Student: The site on this target, a DUF1257 domain-containing protein from a Chloroflexota bacterium, mixes oily side chains with polar and charged ones. How can a nanobody cover the oily parts without stranding polar groups away from water?

Tutor: Its shape and chemistry have to match both. All the structures and binding effects here are computed, not measured in a laboratory.

Student: The target sequence is: MSHFTRVRTQFRDLDRMRTALVDLGYTVEEGAVRGYQGRQEKADIVVRTDTDFDIGFRREGESVIMVGDFWGLRINRSEFLQQVTQRYAYLTVSEQAAANGWQMTTEEVQEDGSIRLVMQRWA

The starting nanobody is: EVQLVESGGGLVQAGGSLRLSCVASGIGSSLFDMAWYRQPPGNERDWVATILAGVTVYADSVKGRFTVSRDNAKNTLYLQMNSLEPEDTATYYCWDNDRKIWGQGTLVTVSS

Predicted complex (target, then binder):
């Protein structure tokens, strides 16, 4: 029996996801996600951990799914997704700001864990 | 098919508050990467705020006065507007950045 968990995400840009993961300090590769008892599943992005279990991201249609054998991983799935999402969002906003001539002026972590950014238009 | 419907606009005196709502309907609506824009009378549509998952971003002109939030259970995006000024008078639009669709707009008029 496979222990792979598959979670549909709302991510759409795999290159931005790769950058976000690298920024968070993860080792990112291509290939197969390793799971319990040597099981493997193909992914477009493979996140190596300090274990023999990996986390993968694979495009399925318009969606990106996260796949992994989280029974064997030493990370909290929800916290991991939150951190990746926050970095992904930061990268997305930073690209829009740069393209439109805006400068990020404030970063503040809210009590509920969300991040509040402020942008100032040049001119 | 996803549709966005704004509501909550109206007439308010300077210093007052309003809360705008944007309800998304249709298969696949998620409101993951959403924004508020506004179009003052006779002017171009201007960005106000963005929410992407747990990250919110605000234009400097509304910093500290406006708060964007989302209620996933109701599939609704909110814009809480406090300390309103006459310069905030505009038609406010909800924008879904993933699907590239606009709502119909809701008019906010701030009187002096």
């Amino acid at each position: 029996m496979s222990h792979f968990t598959r979670v549909r995400t709302q991510f759409r840009d795999l290159d931005r996801m790769r950058t976000a993961l690298v920024d968070l300090g993860y080792t990112v590769e291509e290939g197969a996600v390793r799971g319990y008892q040597g099981r493997q599943e193909k992914a477009d992005i493979v996140v190596r951990t300090d274990t023999d279990f990996d986390i993968g991201f694979r495009r399925e249609g318009e969606s990106v799914i996260m796949v992994g054998d989280f029974w064997g991983l030493r990370i909290n799935r929800s916290e991991f997704l939150q951190q990746v999402t926050q970095r992904y969002a930061y990268l997305t906003v930073s690209e829009q700001a740069a393209a439109n001539g805006w400068q990020m002026t404030t970063e503040e972590v809210q009590e509920d864990g969300s991040i509040r950014l402020v942008m100032q238009r040049w001119a | 098919e996803v549709q966005l419907v704004e509501s909550g606009g109206g007439l308010v005196q300077a210093g007052g508050s309003l809360r705008l709502s944007c309800v998304a309907s249709g298969i696949g609506s998620s409101l993951f990467d959403m924004a508020w824009y506004r179009q003052p009378p006779g002017n171009e549509r201007d960005w106000v705020a963005t929410i992407l998952a747990g990250v919110t971003v605000y234009a400097d002109s509304v910093k500290g006065r406006f708060t964007v939030s989302r209620d996933n259970a109701k599939n609704t995006l909110y814009l809480q507007m406090n300390s309103l000024e006459p310069e905030d008078t505009a038609t406010y639009y909800c924008w879904d950045n993933d699907r590239k669709i606009w709502g119909q707009g809701t008019l906010v008029t701030v009187s002096s």

Tutor: We number sequentially along each chain, without an antibody numbering scheme. Each round mutates the template, our best binder so far, and is compared with it. The starting template has no reliable predicted placement on the target.

Student: Round 1 is V55N+V57E, in the binder's CDR2 loop. Neither valine has a known partner. What happens?

Tutor: The predicted effect is negative. Trading two oily side chains for polar ones leaves the binder unplaced, so contacts offer no explanation.

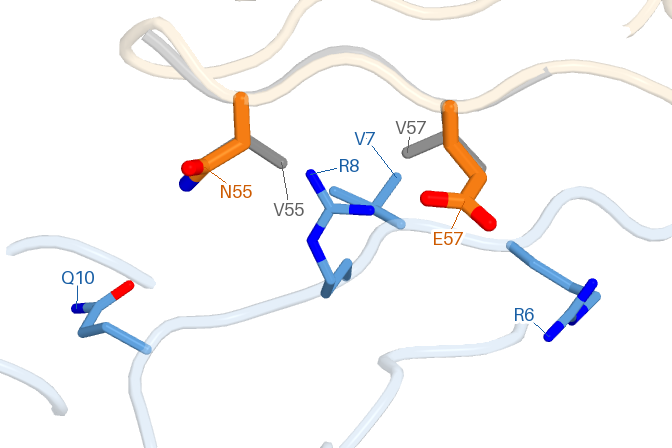
V55N+V57E near target R6, V7, R8 and Q10, with the old binder laid onto the new pose, old side chains gray, new ones orange and target residues blue. Here and below, any dashes link polar atoms that lie close in one sampled model; the text goes by what most predictions agree on, which may be fewer bonds.

Student: Round 2 is T56I+V57R, also in CDR2, again with no established contacts.

Tutor: It comes out behind in the prediction. The added bulk and positive charge bring no settled pose.

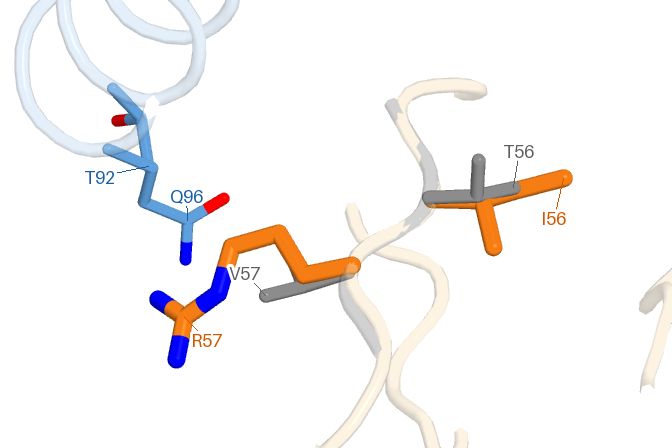
T56I+V57R near target T92 and Q96, with the old binder laid onto the new pose.

Student: Round 3 turns to CDR1 with F32D, exchanging a ring with no known partner for an acid.

Tutor: That is predicted to be harmful, though with the placement still uncertain I can't say why.

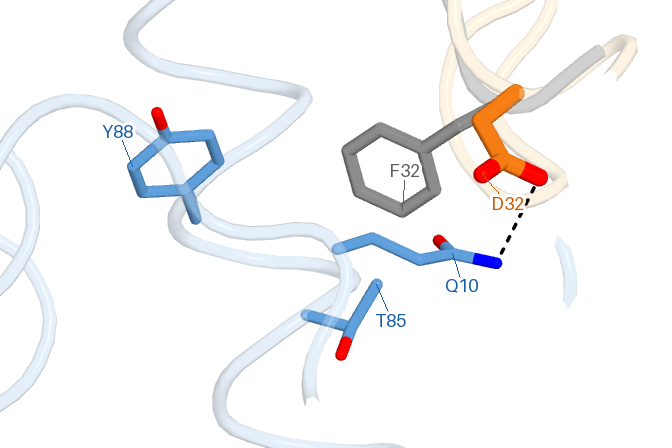
F32D with target Q10, T85 and Y88.

Student: What about round 4, L52D+T56S, at two CDR2 positions without defined contacts?

Tutor: Predicted affinity is lower, and there is still no dependable interface to interpret.

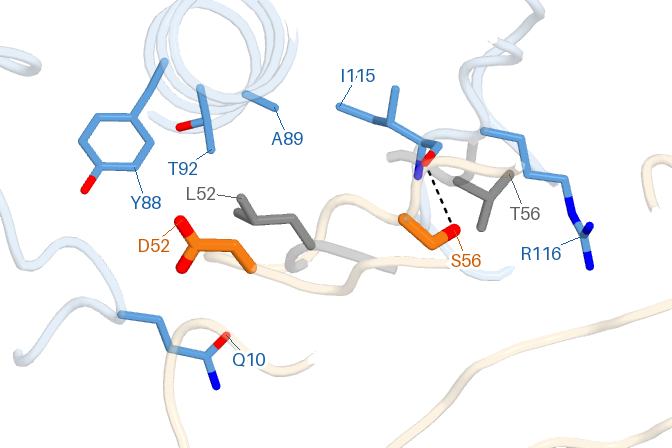
L52D+T56S with target Q10, Y88, A89, T92, I115 and R116.

Student: Round 5, Y58A, removes a CDR2 ring whose neighbors on the target are unknown.

Tutor: It falls behind in the prediction and remains unplaced. We still hold the starting sequence.

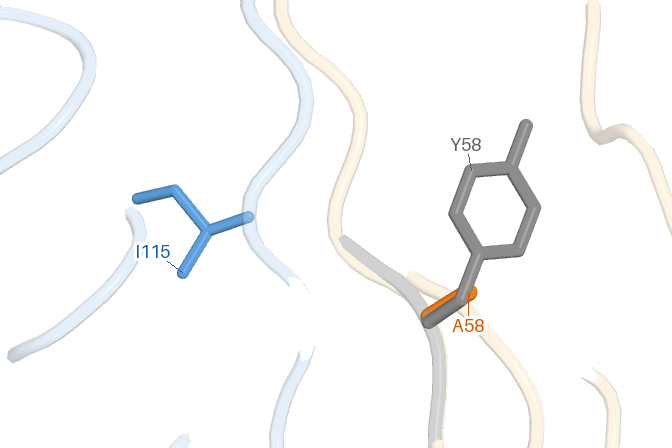
Y58A near target I115, with the old binder laid onto the new pose.

Student: Round 6 is G54N, giving a side chain to a CDR2 glycine with no assigned contacts.

Tutor: Predicted affinity is far higher, and this becomes the template. A definite pose appears. N54 hydrogen-bonds to target helix residue Q86 and rests against both it and target S114, while its backbone bonds to that of target I115. Further along, binder T56 and Y58 also pair with the target's backbone, so CDR2 lies along a strand as if extending a sheet. The new amide probably helps fix that alignment, and losing glycine's flexibility may help too.

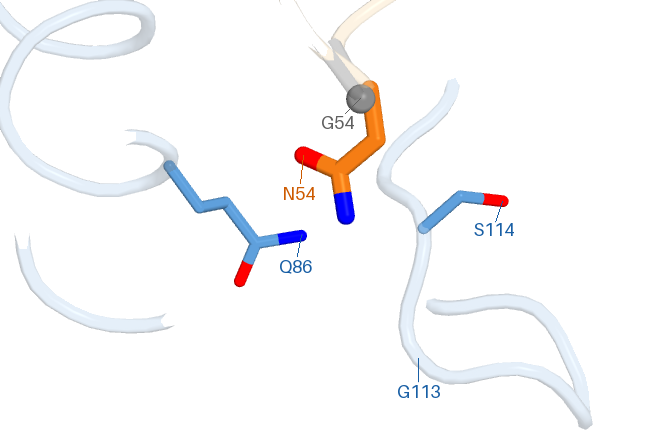
G54N with target Q86, G113 and S114.

Student: Round 7 is L52W+N54G. Binder L52 lies against target A89, T92 and V93 on the helix, and N54 has the contacts you just described.

Tutor: The predicted effect is strongly negative, and the pose dissolves. Restoring glycine undoes the previous gain, which could be explanation enough, so we can't judge tryptophan separately.

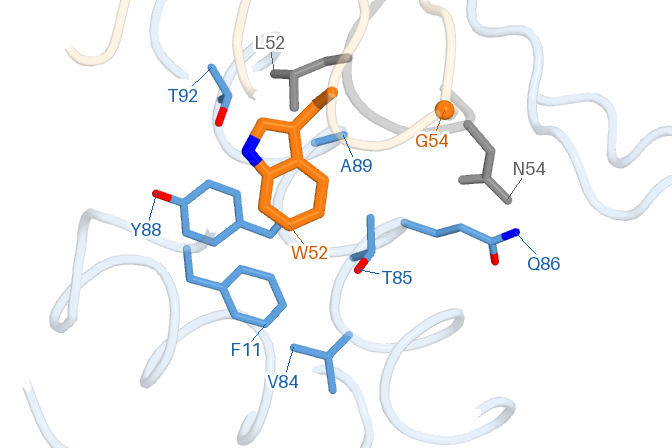
L52W+N54G with target F11, V84, T85, Q86, Y88, A89 and T92.

Student: Round 8 is N54Y alone, replacing the amide that meets target Q86 and S114.

Tutor: It comes out far behind in the prediction, with no trustworthy placement. Tyrosine can hydrogen-bond, but its hydroxyl sits much farther from the backbone and probably can't stand in for the short amide.

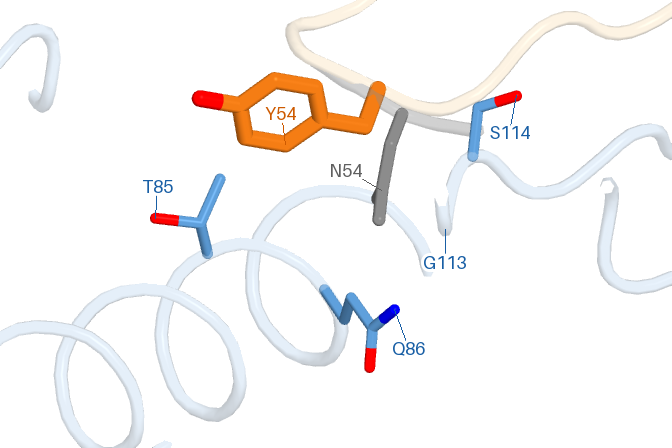
N54Y with target T85, Q86, G113 and S114.

Student: Round 9 is Y58F. The tyrosine leans on target R116 and makes backbone hydrogen bonds with target L117 and M119.

Tutor: That is predicted to be harmless, with no real gain, so the template keeps tyrosine. Phenylalanine preserves those contacts, and binder D60 now meets target V118. The hydroxyl seems dispensable.

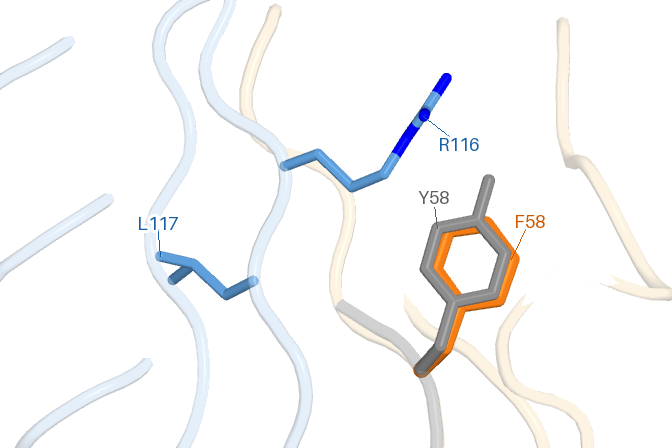
Y58F with target R116 and L117.

Student: Round 10 is T56P, where the threonine's backbone bonds to target I115 and L117.

Tutor: Predicted affinity is much lower, and the binder loses its defined position. Proline has no backbone NH to donate and restricts the chain's shape, so it likely breaks the strand pairing.

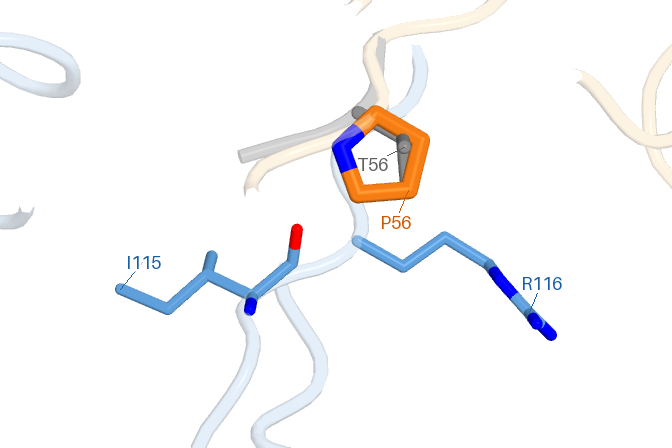
T56P near target I115 and R116, with the variant laid onto the earlier design's pose.

Student: Round 11 is V55L+V57N. Binder V55 touches target A89 and L117, and V57 touches target V93, L117 and M119.

Tutor: This is predicted to be very harmful, and no stable pose survives. Both valines face oily surface between helix and strand. Leucine may crowd it, or asparagine may be buried without a partner, but the pair can't tell us which.

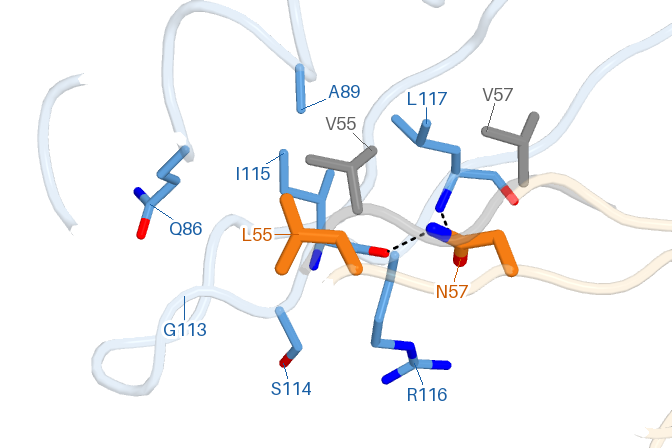
V55L+V57N with target Q86, A89, G113, S114, I115, R116 and L117.

Student: Round 12 is D33N+L52F. D33, in CDR1, only grazes target Q96, while L52 sits on target A89, T92 and V93.

Tutor: It comes out ahead in the prediction, and both mutations enter the template. F52 keeps the leucine's contacts and also reaches target Y88, binder A59 meets target W102, and N33 has no consistent partner. Broader coverage of the helix is a plausible reason, though removing the aspartate's charge could also contribute.

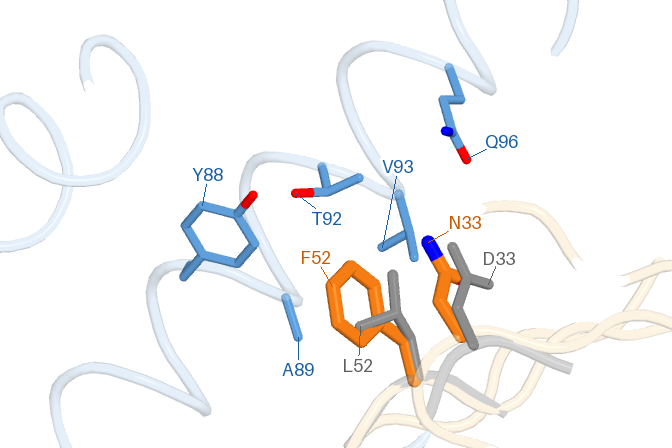
D33N+L52F with target Y88, A89, T92, V93 and Q96.

Student: Round 13 is F32Y+F52I. Binder F32 contacts target Q10 and T85, and F52 covers those helix residues.

Tutor: The predicted effect is large and negative. I52 no longer reaches target Y88, Y32 keeps only target Q10, and binder A59 loses target W102. Reduced helix coverage may be responsible, and either mutation could play a part.

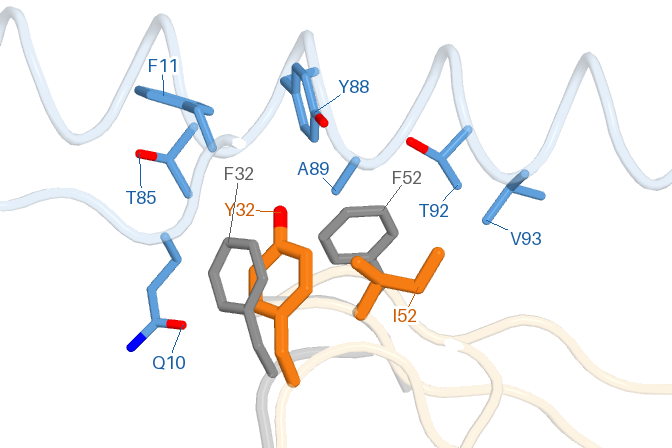
F32Y+F52I with target Q10, F11, T85, Y88, A89, T92 and V93.

Student: Round 14 is N33T+A59L. N33 has no lasting contact, and A59, in CDR2, rests on target W102.

Tutor: Predicted affinity is far lower. T33 just brushes target T92, and L59 gives up target W102 for faint contact with V118 and M119. Binder F52 also loses target V93, and N54 loses its hydrogen bond to target Q86. Perhaps leucine is too large and shifts the whole loop, although its effect isn't isolated.

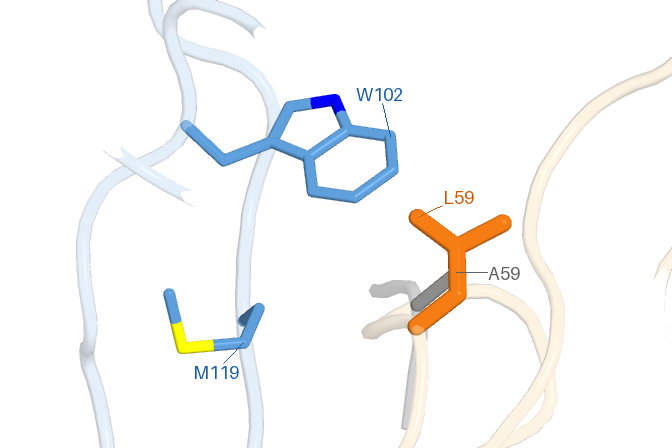
A59L with target W102 and M119.

Student: Round 15 is F52V+D98Y. F52 spans target Y88, A89, T92 and V93, while D98, in CDR3, has no regular partner.

Tutor: It comes out behind in the prediction. V52 retains only target A89 and V93. Y98 hydrogen-bonds to the backbone of target Q10 and lies against target R12, and binder F32 picks up target Y88. Those additions apparently don't make up for the missing ring.

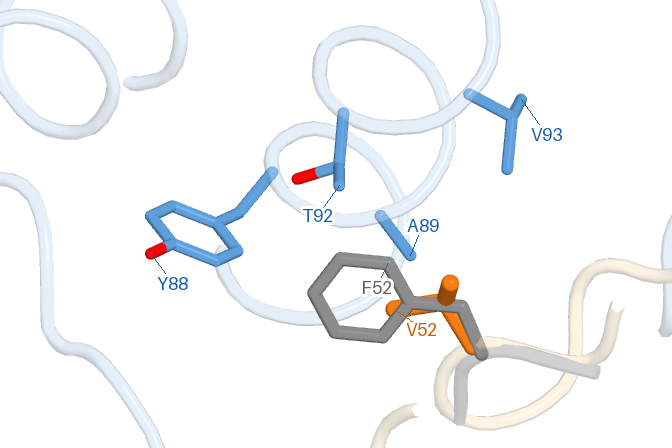
F52V with target Y88, A89, T92 and V93.

Student: Round 16 is V57A, trimming the valine that touches target V93, L117 and M119.

Tutor: That is predicted to be helpful, and it joins the template. A57 touches only target L117, while binder V55 gains target Y90 and binder F32 loses target T85. A smaller side chain may let the loop settle better between helix and strand, even though that position itself touches less.

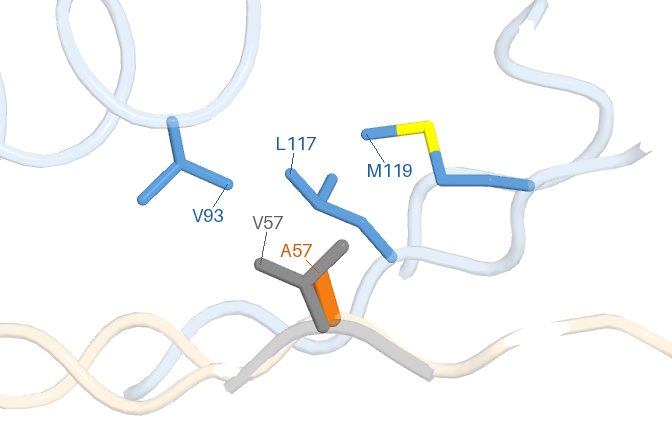
V57A with target V93, L117 and M119.

Student: Round 17 is N54V+D98P. N54 hydrogen-bonds to target Q86 and touches target S114, and D98 now skims target R12.

Tutor: The predicted effect is negative. V54 still touches both partners and keeps the backbone bond to target I115, but it can't hydrogen-bond to Q86. P98 has no steady partner, and binder F32 regains target T85. The missing hydrogen bond is a likely cost, though proline may share the blame.

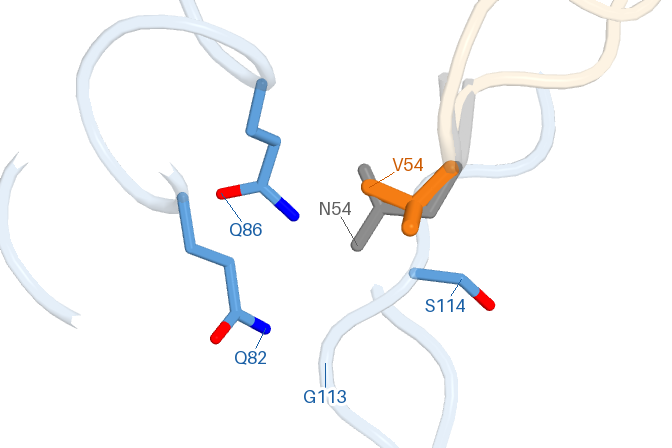
N54V with target Q82, Q86, G113 and S114.

Student: Round 18 is F32I, where the ring touches only target Q10.

Tutor: Predicted affinity is essentially unchanged, and F32 stays. Isoleucine makes the same contact, which suggests it doesn't require an aromatic ring.

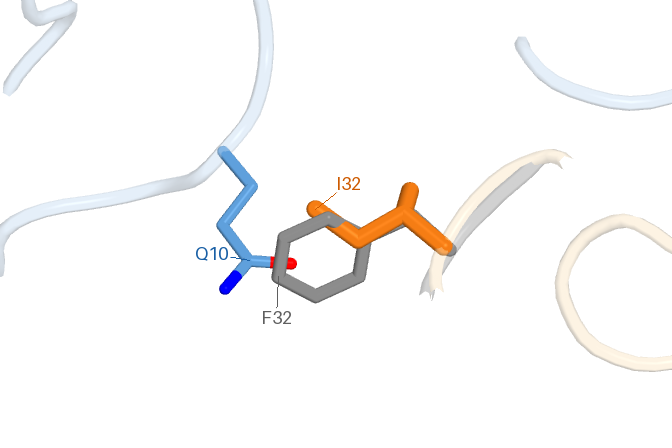
F32I with target Q10.

Student: Round 19 is N54F, again replacing the residue that meets target Q86 and S114.

Tutor: It is predicted to be harmful. F54 keeps target S114 and the backbone bond to target I115, and binder V55 gains target V93, but position 54 loses Q86 altogether. That supports a role for the amide. Why the pose survives here and not with tyrosine is unclear, since the templates differ too.

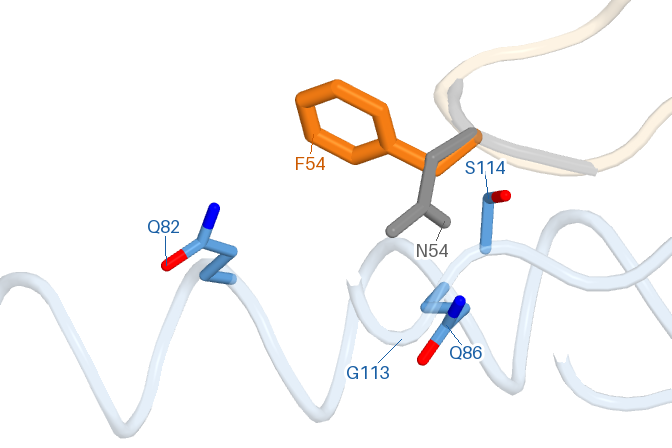
N54F with target Q82, Q86, G113 and S114.

Student: Which design is best overall?

Tutor: The round 16 template, carrying D33N+L52F+G54N+V57A. It has a confidently modelled interface and comes out far ahead of the start in the prediction.

Its sequence is: EVQLVESGGGLVQAGGSLRLSCVASGIGSSLFNMAWYRQPPGNERDWVATIFANVTAYADSVKGRFTVSRDNAKNTLYLQMNSLEPEDTATYYCWDNDRKIWGQGTLVTVSS

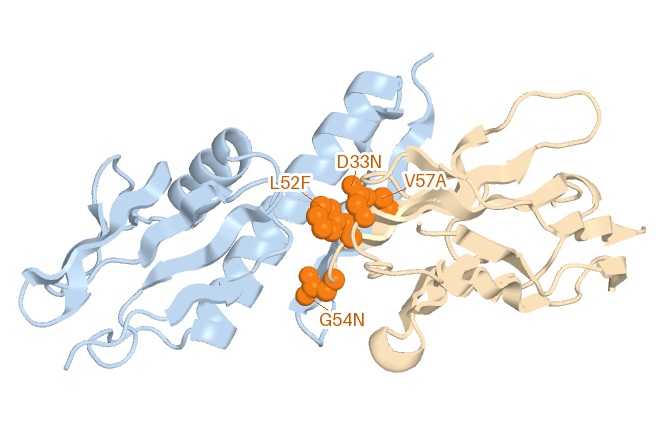
The whole final complex, with the target pale blue, the binder pale orange and side chains that differ from the start as orange spheres.

Student: So what does this target want from a binder?

Tutor: The predictions favor a CDR2 that pairs with the target's strand, using the backbone of binder 54, 56 and 58 against target I115, L117 and M119. They favor asparagine at 54, bonding to target Q86, and a small alanine at 57. Phenylalanine at 52 over the helix, valine at 55 between helix and strand, and alanine at 59 against target W102 also look suitable, though the evidence comes from paired mutations. Tyrosine or phenylalanine serves at 58, and phenylalanine or isoleucine at 32.

Around that core, binder N33 hydrogen-bonds to target Q96 in the final model. The binder's framework contributes too, although no round varies it: D46 forms a salt bridge with target R121, W47 lies against target W102 and M119, D60 pairs with the backbone of target M119 and touches Q120, and K63 meets target V118.

The predictions argue against proline at 56 and against glycine or aromatic rings at 54. More tentatively, they disfavor shrinking 52, enlarging 59, or putting polar and charged side chains into the oily region at 55 and 57.